# Mutating a minibinder against shikimate kinase

The target is shikimate kinase from the Terrabacteria group.

Target sequence: MARVPERNVVLTGFMGSGKTTVGRLVARELGWTFVDTDDVIVARHRPIDAIFAEQGEEAFRAFEREVAAEVARSQHHVIATGGRMLLDPANADALTATGRVFCLAASADEIVRRLTADVDGPVRPLLAGDDPAAAVARLLNERAEGYGQFEQVHTANDSPEAVAARIIRLHRSPARLDDGPRPPADFGACGT

Starting binder sequence: SIEELKKEIEEKANEIEELEKETRKLVKAYKKGAKVSGRIYLTEIKIMKGLKELIKLQKKLAQ

Co-folded model of the target and the binder:
Amino acid sequence: MARVPERNVVLTGFMGSGKTTVGRLVARELGWTFVDTDDVIVARHRPIDAIFAEQGEEAFRAFEREVAAEVARSQHHVIATGGRMLLDPANADALTATGRVFCLAASADEIVRRLTADVDGPVRPLLAGDDPAAAVARLLNERAEGYGQFEQVHTANDSPEAVAARIIRLHRSPARLDDGPRPPADFGACGT
Amino acid sequence: SIEELKKEIEEKANEIEELEKETRKLVKAYKKGAKVSGRIYLTEIKIMKGLKELIKLQKKLAQ
Repeated sequence: MARVPERNVVLTGFMGSGKTTVGRLVARELGWTFVDTDDVIVARHRPIDAIFAEQGEEAFRAFEREVAAEVARSQHHVIATGGRMLLDPANADALTATGRVFCLAASADEIVRRLTADVDGPVRPLLAGDDPAAAVARLLNERAEGYGQFEQVHTANDSPEAVAARIIRLHRSPARLDDGPRPPADFGACGT
Repeated sequence: SIEELKKEIEEKANEIEELEKETRKLVKAYKKGAKVSGRIYLTEIKIMKGLKELIKLQKKLAQ
């Protein structure tokens, strides 16, 4: 090959942050393959809840490690990571060795909107239970420490197309040298 | 019926609350070194699916 291969694009972020939609757009624009690691696990084995019920935690983590190692050796891939895959240091090391990791940071309100995008009308306070955005915010806060180690791409209510274009621009520029965690106040970590 | 929808909404809200309690317990154990990362992920999936269902039920009630 006459040129140095580009590194894979690895997307992380809380569910509802837009990883799949954005990842497919990035892959289409680059002419690359899109892979969702949860889809691979499910296709090879069974639904995630069935894996836990029938084979347990250790089996699920082994399947994640197998998939992470495999996709890390791929070229010209956009990889949406599922679960808490990148919180395992072995998986993070494998995927960063051949790829650049972007954490899609969406607010709790954005995540709720994306979660219900196929349901007409605005999201409203519930008649029972907690506000959905408050529930999502608590989940995001619990993940903030681990995902703060990755390069953050704040979605900022931008269209999926705009976010994808930003990822492509970042991917084609030098990696940031200071990717440490952000301050806690108004912190936009993977999953906020 | 309207009463059936209200009951479903209440039951779903209670289910989500219990899953959040479970998640907090698992996260606490995880921070102490327990190998529960996958179980945390599973409860998060269930909470997010439940939140979507709860919102759909409430929108049905408003119709």

All structures and binding outcomes described here are computed predictions, not measurements.

## Trial 1

The binder's second helix receives R39L, Y41Q, E44T and M48Y. R39 touches target F52 and E57, while Y41 lies against target M15, F60 and G82 to R84 and hydrogen-bonds to D38 and G83. E44 forms salt bridges with target R84 and R143, and M48 meets target F14, M15 and V136.

The predicted effect is strongly negative, with no reliable bound arrangement. Losing an aromatic ring and a charge together is a plausible cause.

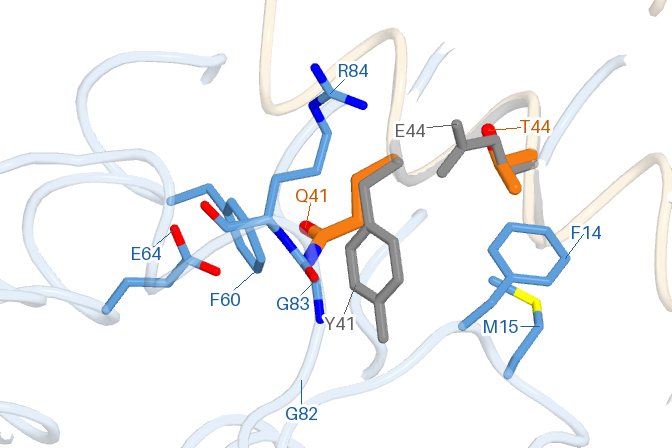
Y41Q and E44T, overlaid on the earlier pose near target F14, F60 and R84, with old side chains gray, new ones orange and target residues blue. Only one of the repeated predictions is pictured each time, with dashes for its possible hydrogen bonds; a bond that most other predictions lack is treated as absent in the text.

## Trial 2

E10N changes a first-helix residue that grazes target A128. E44Y replaces the glutamate paired with target R84 and R143.

Predicted binding is much weaker, and the model cannot place the binder with confidence. Since binder E10 is peripheral, suspicion falls on position 44, where tyrosine adds bulk and cannot balance the arginines' charge.

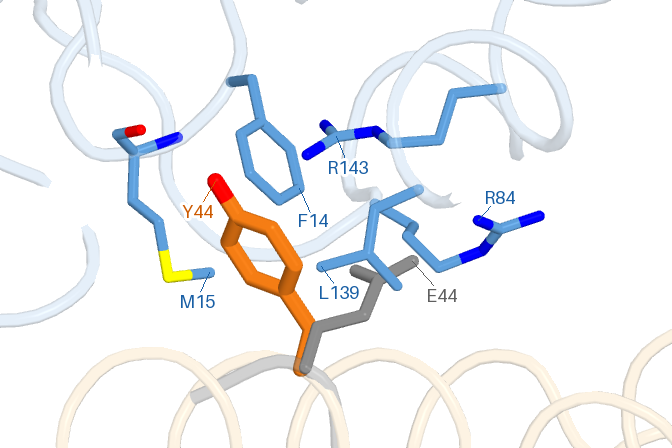
E44Y, overlaid on the earlier pose near target F14, R84 and R143.

## Trial 3

R39S and E44Q are combined with L51F, at a leucine resting on target P132 and A135, and K59R, at a lysine hydrogen-bonded to the target backbone from V119 to G121.

The set is predicted to weaken binding greatly, leaving the pose uncertain. Glutamine keeps glutamate's shape without its charge, which again points to binder position 44, though the other mutations may contribute.

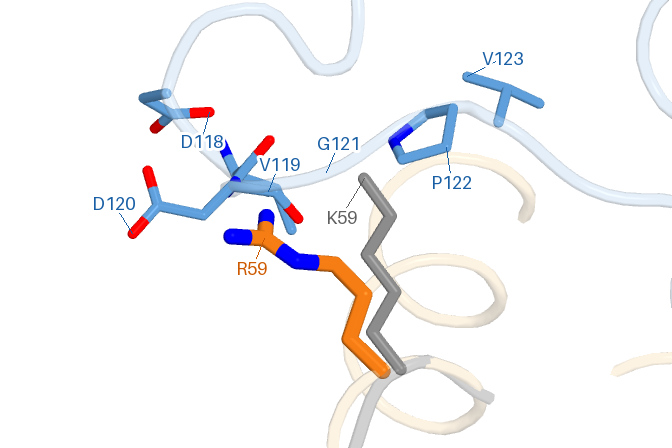
K59R, overlaid on the earlier pose near target V119, D120 and G121.

## Trial 4

The mutations are E20Y, T23Y, Q58L and L61N. In the first helix, E20 pairs with target R138 and T23 brushes L139 and E142. In the second, Q58 hydrogen-bonds to the backbone of target P125 and L127, and L61 skims L127.

Predicted binding is weaker. The new tyrosines reach target L139, and binder L58 meets target V123, P125 and P132. This packing apparently fails to repay the lost polar contacts, which also include binder E44 with target R143 and binder K52 with target D118.

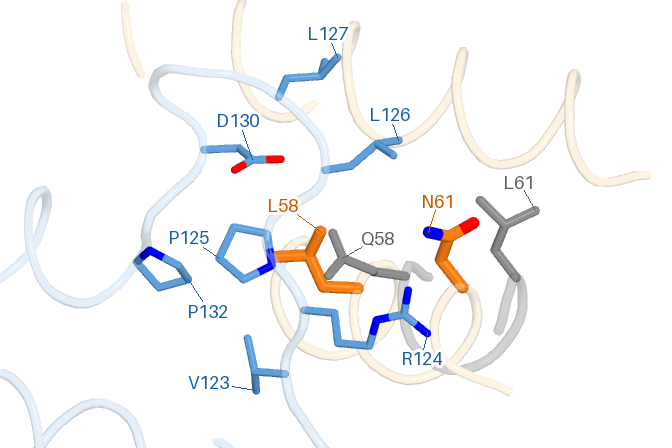
Q58L and L61N near target V123, P125, L126 and P132.

## Trial 5

R24G removes a first-helix arginine near the like-charged target R138, and Y30F alters a marginal contact with target R84 and L87. K35L changes a loop residue with a backbone hydrogen bond to target R61, and R39Q replaces the arginine against target F52 and E57.

Predicted binding is essentially unchanged, and the starting design stays. Binder Q39 retains the backbone hydrogen bond to target E57, while L35 loses the one to R61. These side chains may matter little, or relief of repulsion may offset the losses.

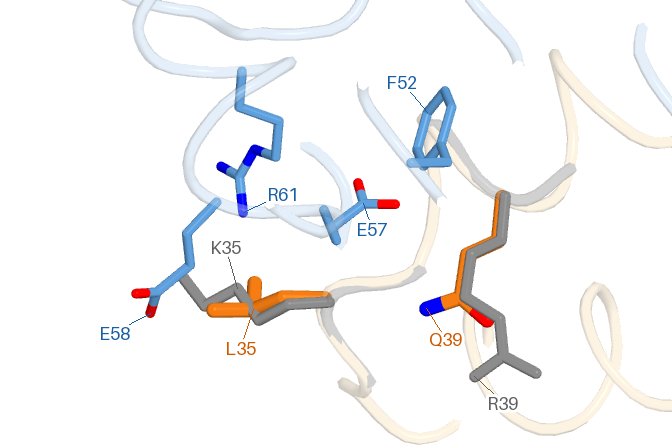
R39Q and K35L near target F52, E57 and R61.

## Trial 6

Y41K replaces the ring beside target F60, and L42E replaces the leucine lying on target D49 and F52.

The predicted effect is sharply negative, and no dependable pose emerges. Both mutations put charge where nonpolar surface was packed, and target D49 would probably repel the glutamate.

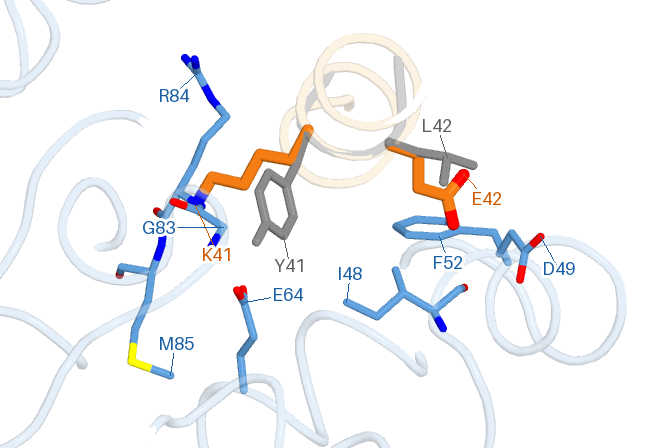
Y41K and L42E, overlaid on the earlier pose near target D49, F52 and R84.

## Trial 7

L42E returns with E20D, L51I and Q58G. These respectively shorten the partner of target R138, reshape the contact with target P132 and A135, and remove the side chain beside target P125 to L127.

Predicted binding is far weaker, without a credible pose. L42E is a suspect again, but glycine may also loosen the binder's second helix.

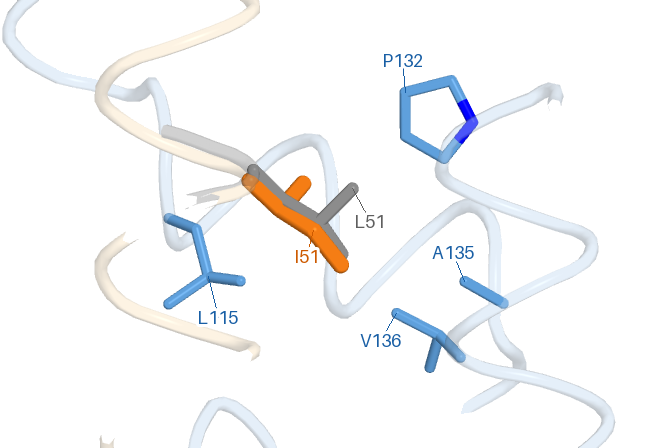
L51I near target L115, P132, A135 and V136.

## Trial 8

L42F enlarges the residue against target D49 and F52. I55L moves a branch in the side chain between target T116 and P132.

The pair is predicted to weaken binding severely, and the binder's placement becomes unreliable. Both residues remain hydrophobic, so shape seems to matter at one or both sites.

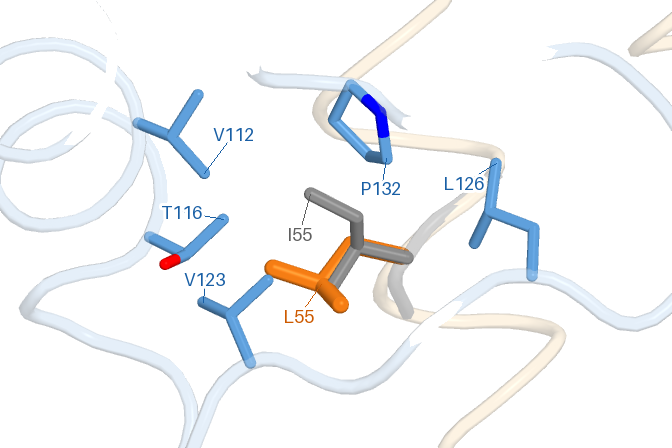
I55L, overlaid on the earlier pose near target T116, V123 and P132.

## Trial 9

A13E changes a first-helix contact with target A128, and G38H a residue whose backbone bonds to target E57. E44S and Q58P replace the partners of the target's arginines and its P125 to L127 loop.

The predicted effect is heavily negative, with no trustworthy pose. Besides the missing carboxylate, proline probably disrupts the binder's helix.

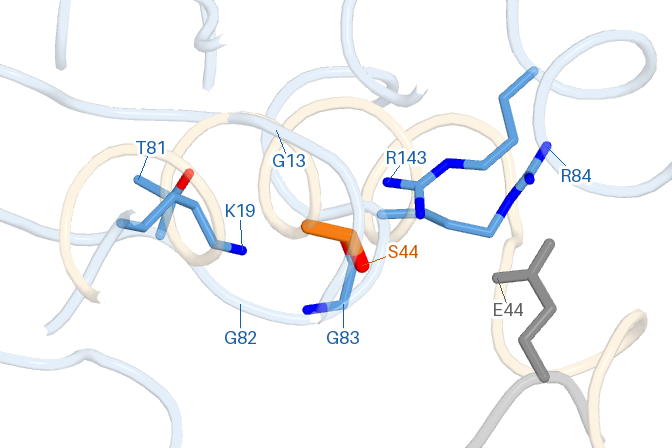
E44S, overlaid on the earlier pose near target G83, R84 and R143.

## Trial 10

I9Y and V27H change first-helix residues that graze target A128 and E142, respectively. V36N alters a loop residue lightly touching target E57 and R61, and Y41W enlarges the ring beside target D38 and F60.

Predicted binding is stronger, and this becomes the best design so far. Binder Y9 lies against target L126 and L127, hydrogen-bonding to D130 and the L126 backbone. Binder H27 rests on target E142, while N36 stays marginal. Binder W41 gives up tyrosine's hydrogen bonds and its contact with target M15 but reaches I48. The added aromatic surface plausibly helps, although no mutation is tested alone.

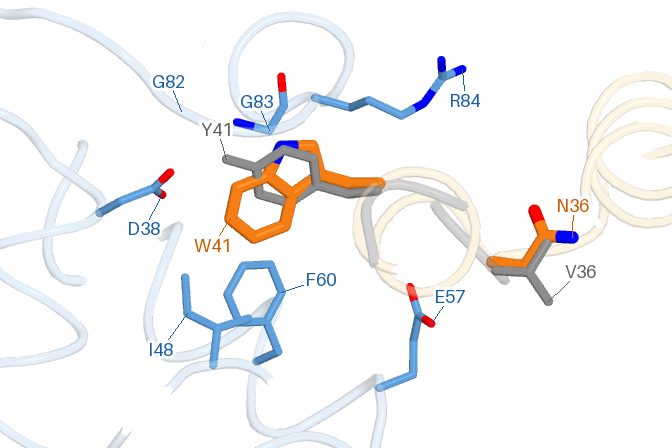
Y41W and V36N near target D38, I48, E57 and F60.

## Trial 11

In the new design, L54S changes a residue at the fringe of target D130. K59E reverses the charge of a lysine now hydrogen-bonded to target T116 and V119.

The predicted effect is negative. Binder S54 makes no lasting contact, E59 merely rests on target V119, and binder Y9 loses its hydrogen bonds. Glutamate cannot donate to backbone carbonyls as lysine can, which may explain the decline.

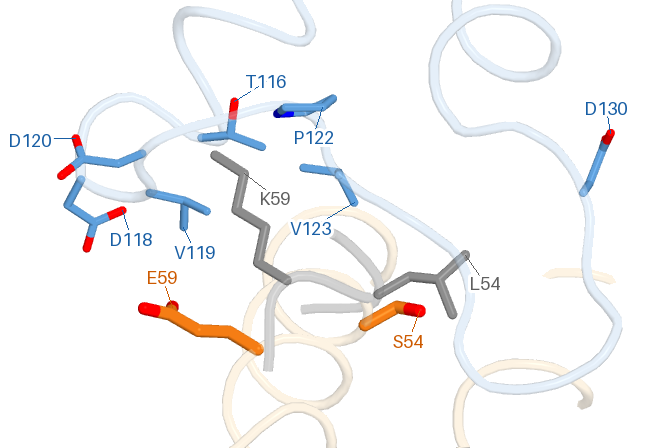
K59E and L54S near target T116, V119, D120 and D130.

## Trial 12

E44Y, at the glutamate now paired with target R143, joins K52I, L54F and A62Q. Those second-helix residues touch target L115, D130 (lightly) and P122, respectively.

Predicted binding is much weaker, and the pose is unresolved. The result fits a need for glutamate at binder position 44 without isolating it.

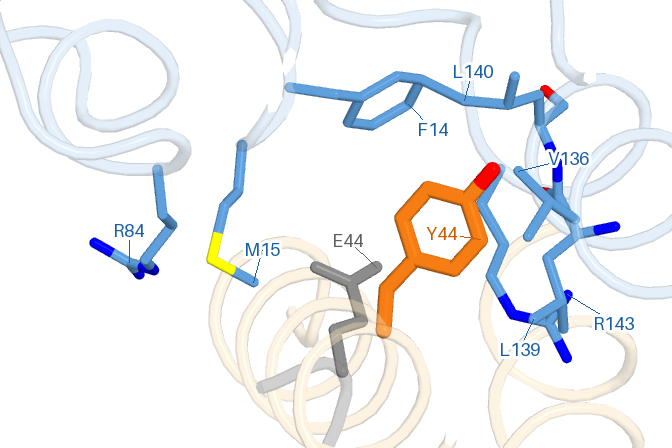
E44Y near target F14, R84, L139 and R143.

## Trial 13

H27N changes the binder's contact with target E142. Q58M replaces a glutamine that now lies against target R124, P125 and P132 without its original backbone hydrogen bonds.

The pair is predicted to strengthen binding and is carried forward. Binder N27 still touches target E142, while M58 keeps glutamine's contacts and adds target V123, as does binder I55. Flexible, nonpolar methionine probably suits this proline-rich surface. Leucine also reached target V123 in trial 4, but missed R124 and came with different companions.

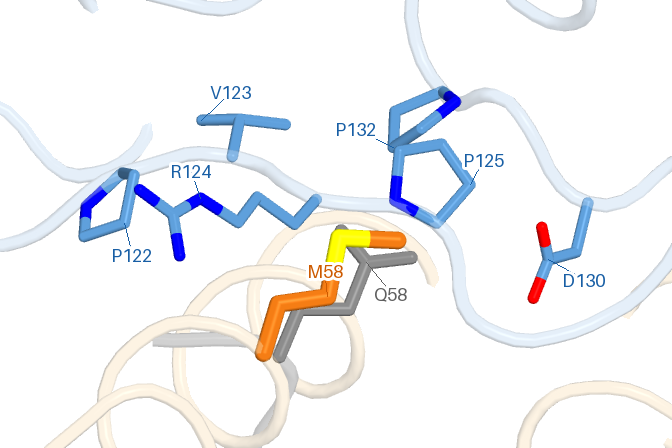
Q58M near target V123, R124, P125 and P132.

## Trial 14

Y9I removes the ring against target L126, L127 and D130, and E20A the partner of target R138. N27R and R39K change residues touching target E142 and E57, respectively.

Against the best design so far, the predicted effect is strongly negative, with no convincing pose. Losing first-helix hydrogen bonds and a salt bridge together may be responsible.

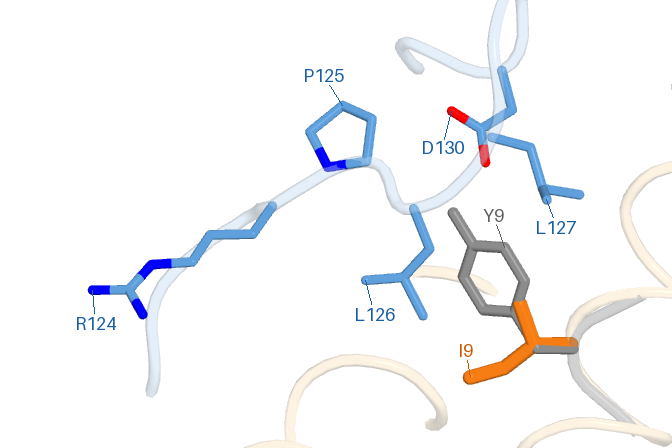
Y9I, overlaid on the earlier pose near target L126, L127 and D130.

## Trial 15

T23L and K35Y alter residues near target L139 and R61, respectively. E44I replaces the glutamate now paired with target R84, and K59T the lysine bonded to target T116 and V119.

Predicted binding is far weaker, and the binder finds no assured position. Isoleucine offers no charge, and threonine is probably too short to replace lysine.

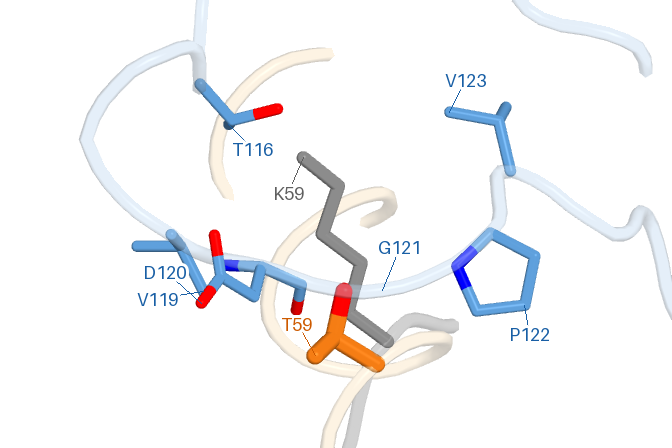
K59T, overlaid on the earlier pose near target T116, V119 and G121.

## Trial 16

E44Y, beside target F14 and R84, is paired with M58A, which trims the side chain against target V123 to P125 and P132.

This is predicted to weaken binding greatly, leaving no reliable pose. Lost charge pairing and lost packing could both contribute.

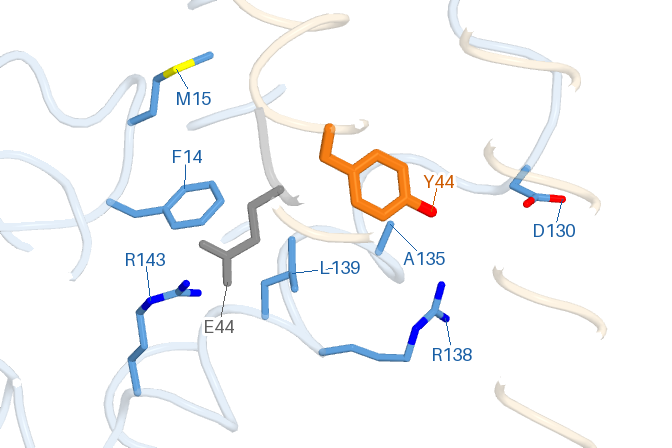
E44Y near target F14, M15, L139 and R143.

## What the target favors

The best design comes from trial 13 and differs from the start by I9Y, V27N, V36N, Y41W and Q58M. Its predicted binding is much stronger than the starting design's, and its interface is modelled with confidence.

Final binder sequence: SIEELKKEYEEKANEIEELEKETRKLNKAYKKGAKNSGRIWLTEIKIMKGLKELIKLMKKLAQ

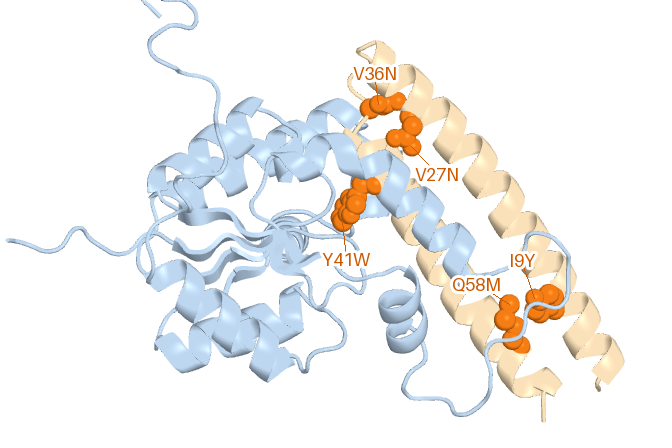
The final complex, with the target pale blue, the binder pale orange and side chains that differ from the start as orange spheres.

The binder's second helix carries most of the interface. The predictions favor a large aromatic at binder position 41, beside target I48 and F60, and glutamate at 44, near target R84 and R143. Every variant lacking that glutamate has much weaker predicted binding, though each also carries other mutations.

Along the same helix, the favored design keeps nonpolar L42, I45, M48, L51 and I55, places methionine at 58 against target V123 to P125, and uses K59 to bond to the target backbone. On the first helix, Y9 supplies packing and hydrogen bonds, and E20 pairs with target R138.

The predictions argue against charge at binder positions 41 and 42, a neutral residue at 44, and acidic or short side chains at 59. Even conservative hydrophobic swaps at 42 and 55 fare poorly together, whereas positions 24, 30, 35 and 39 appear more tolerant.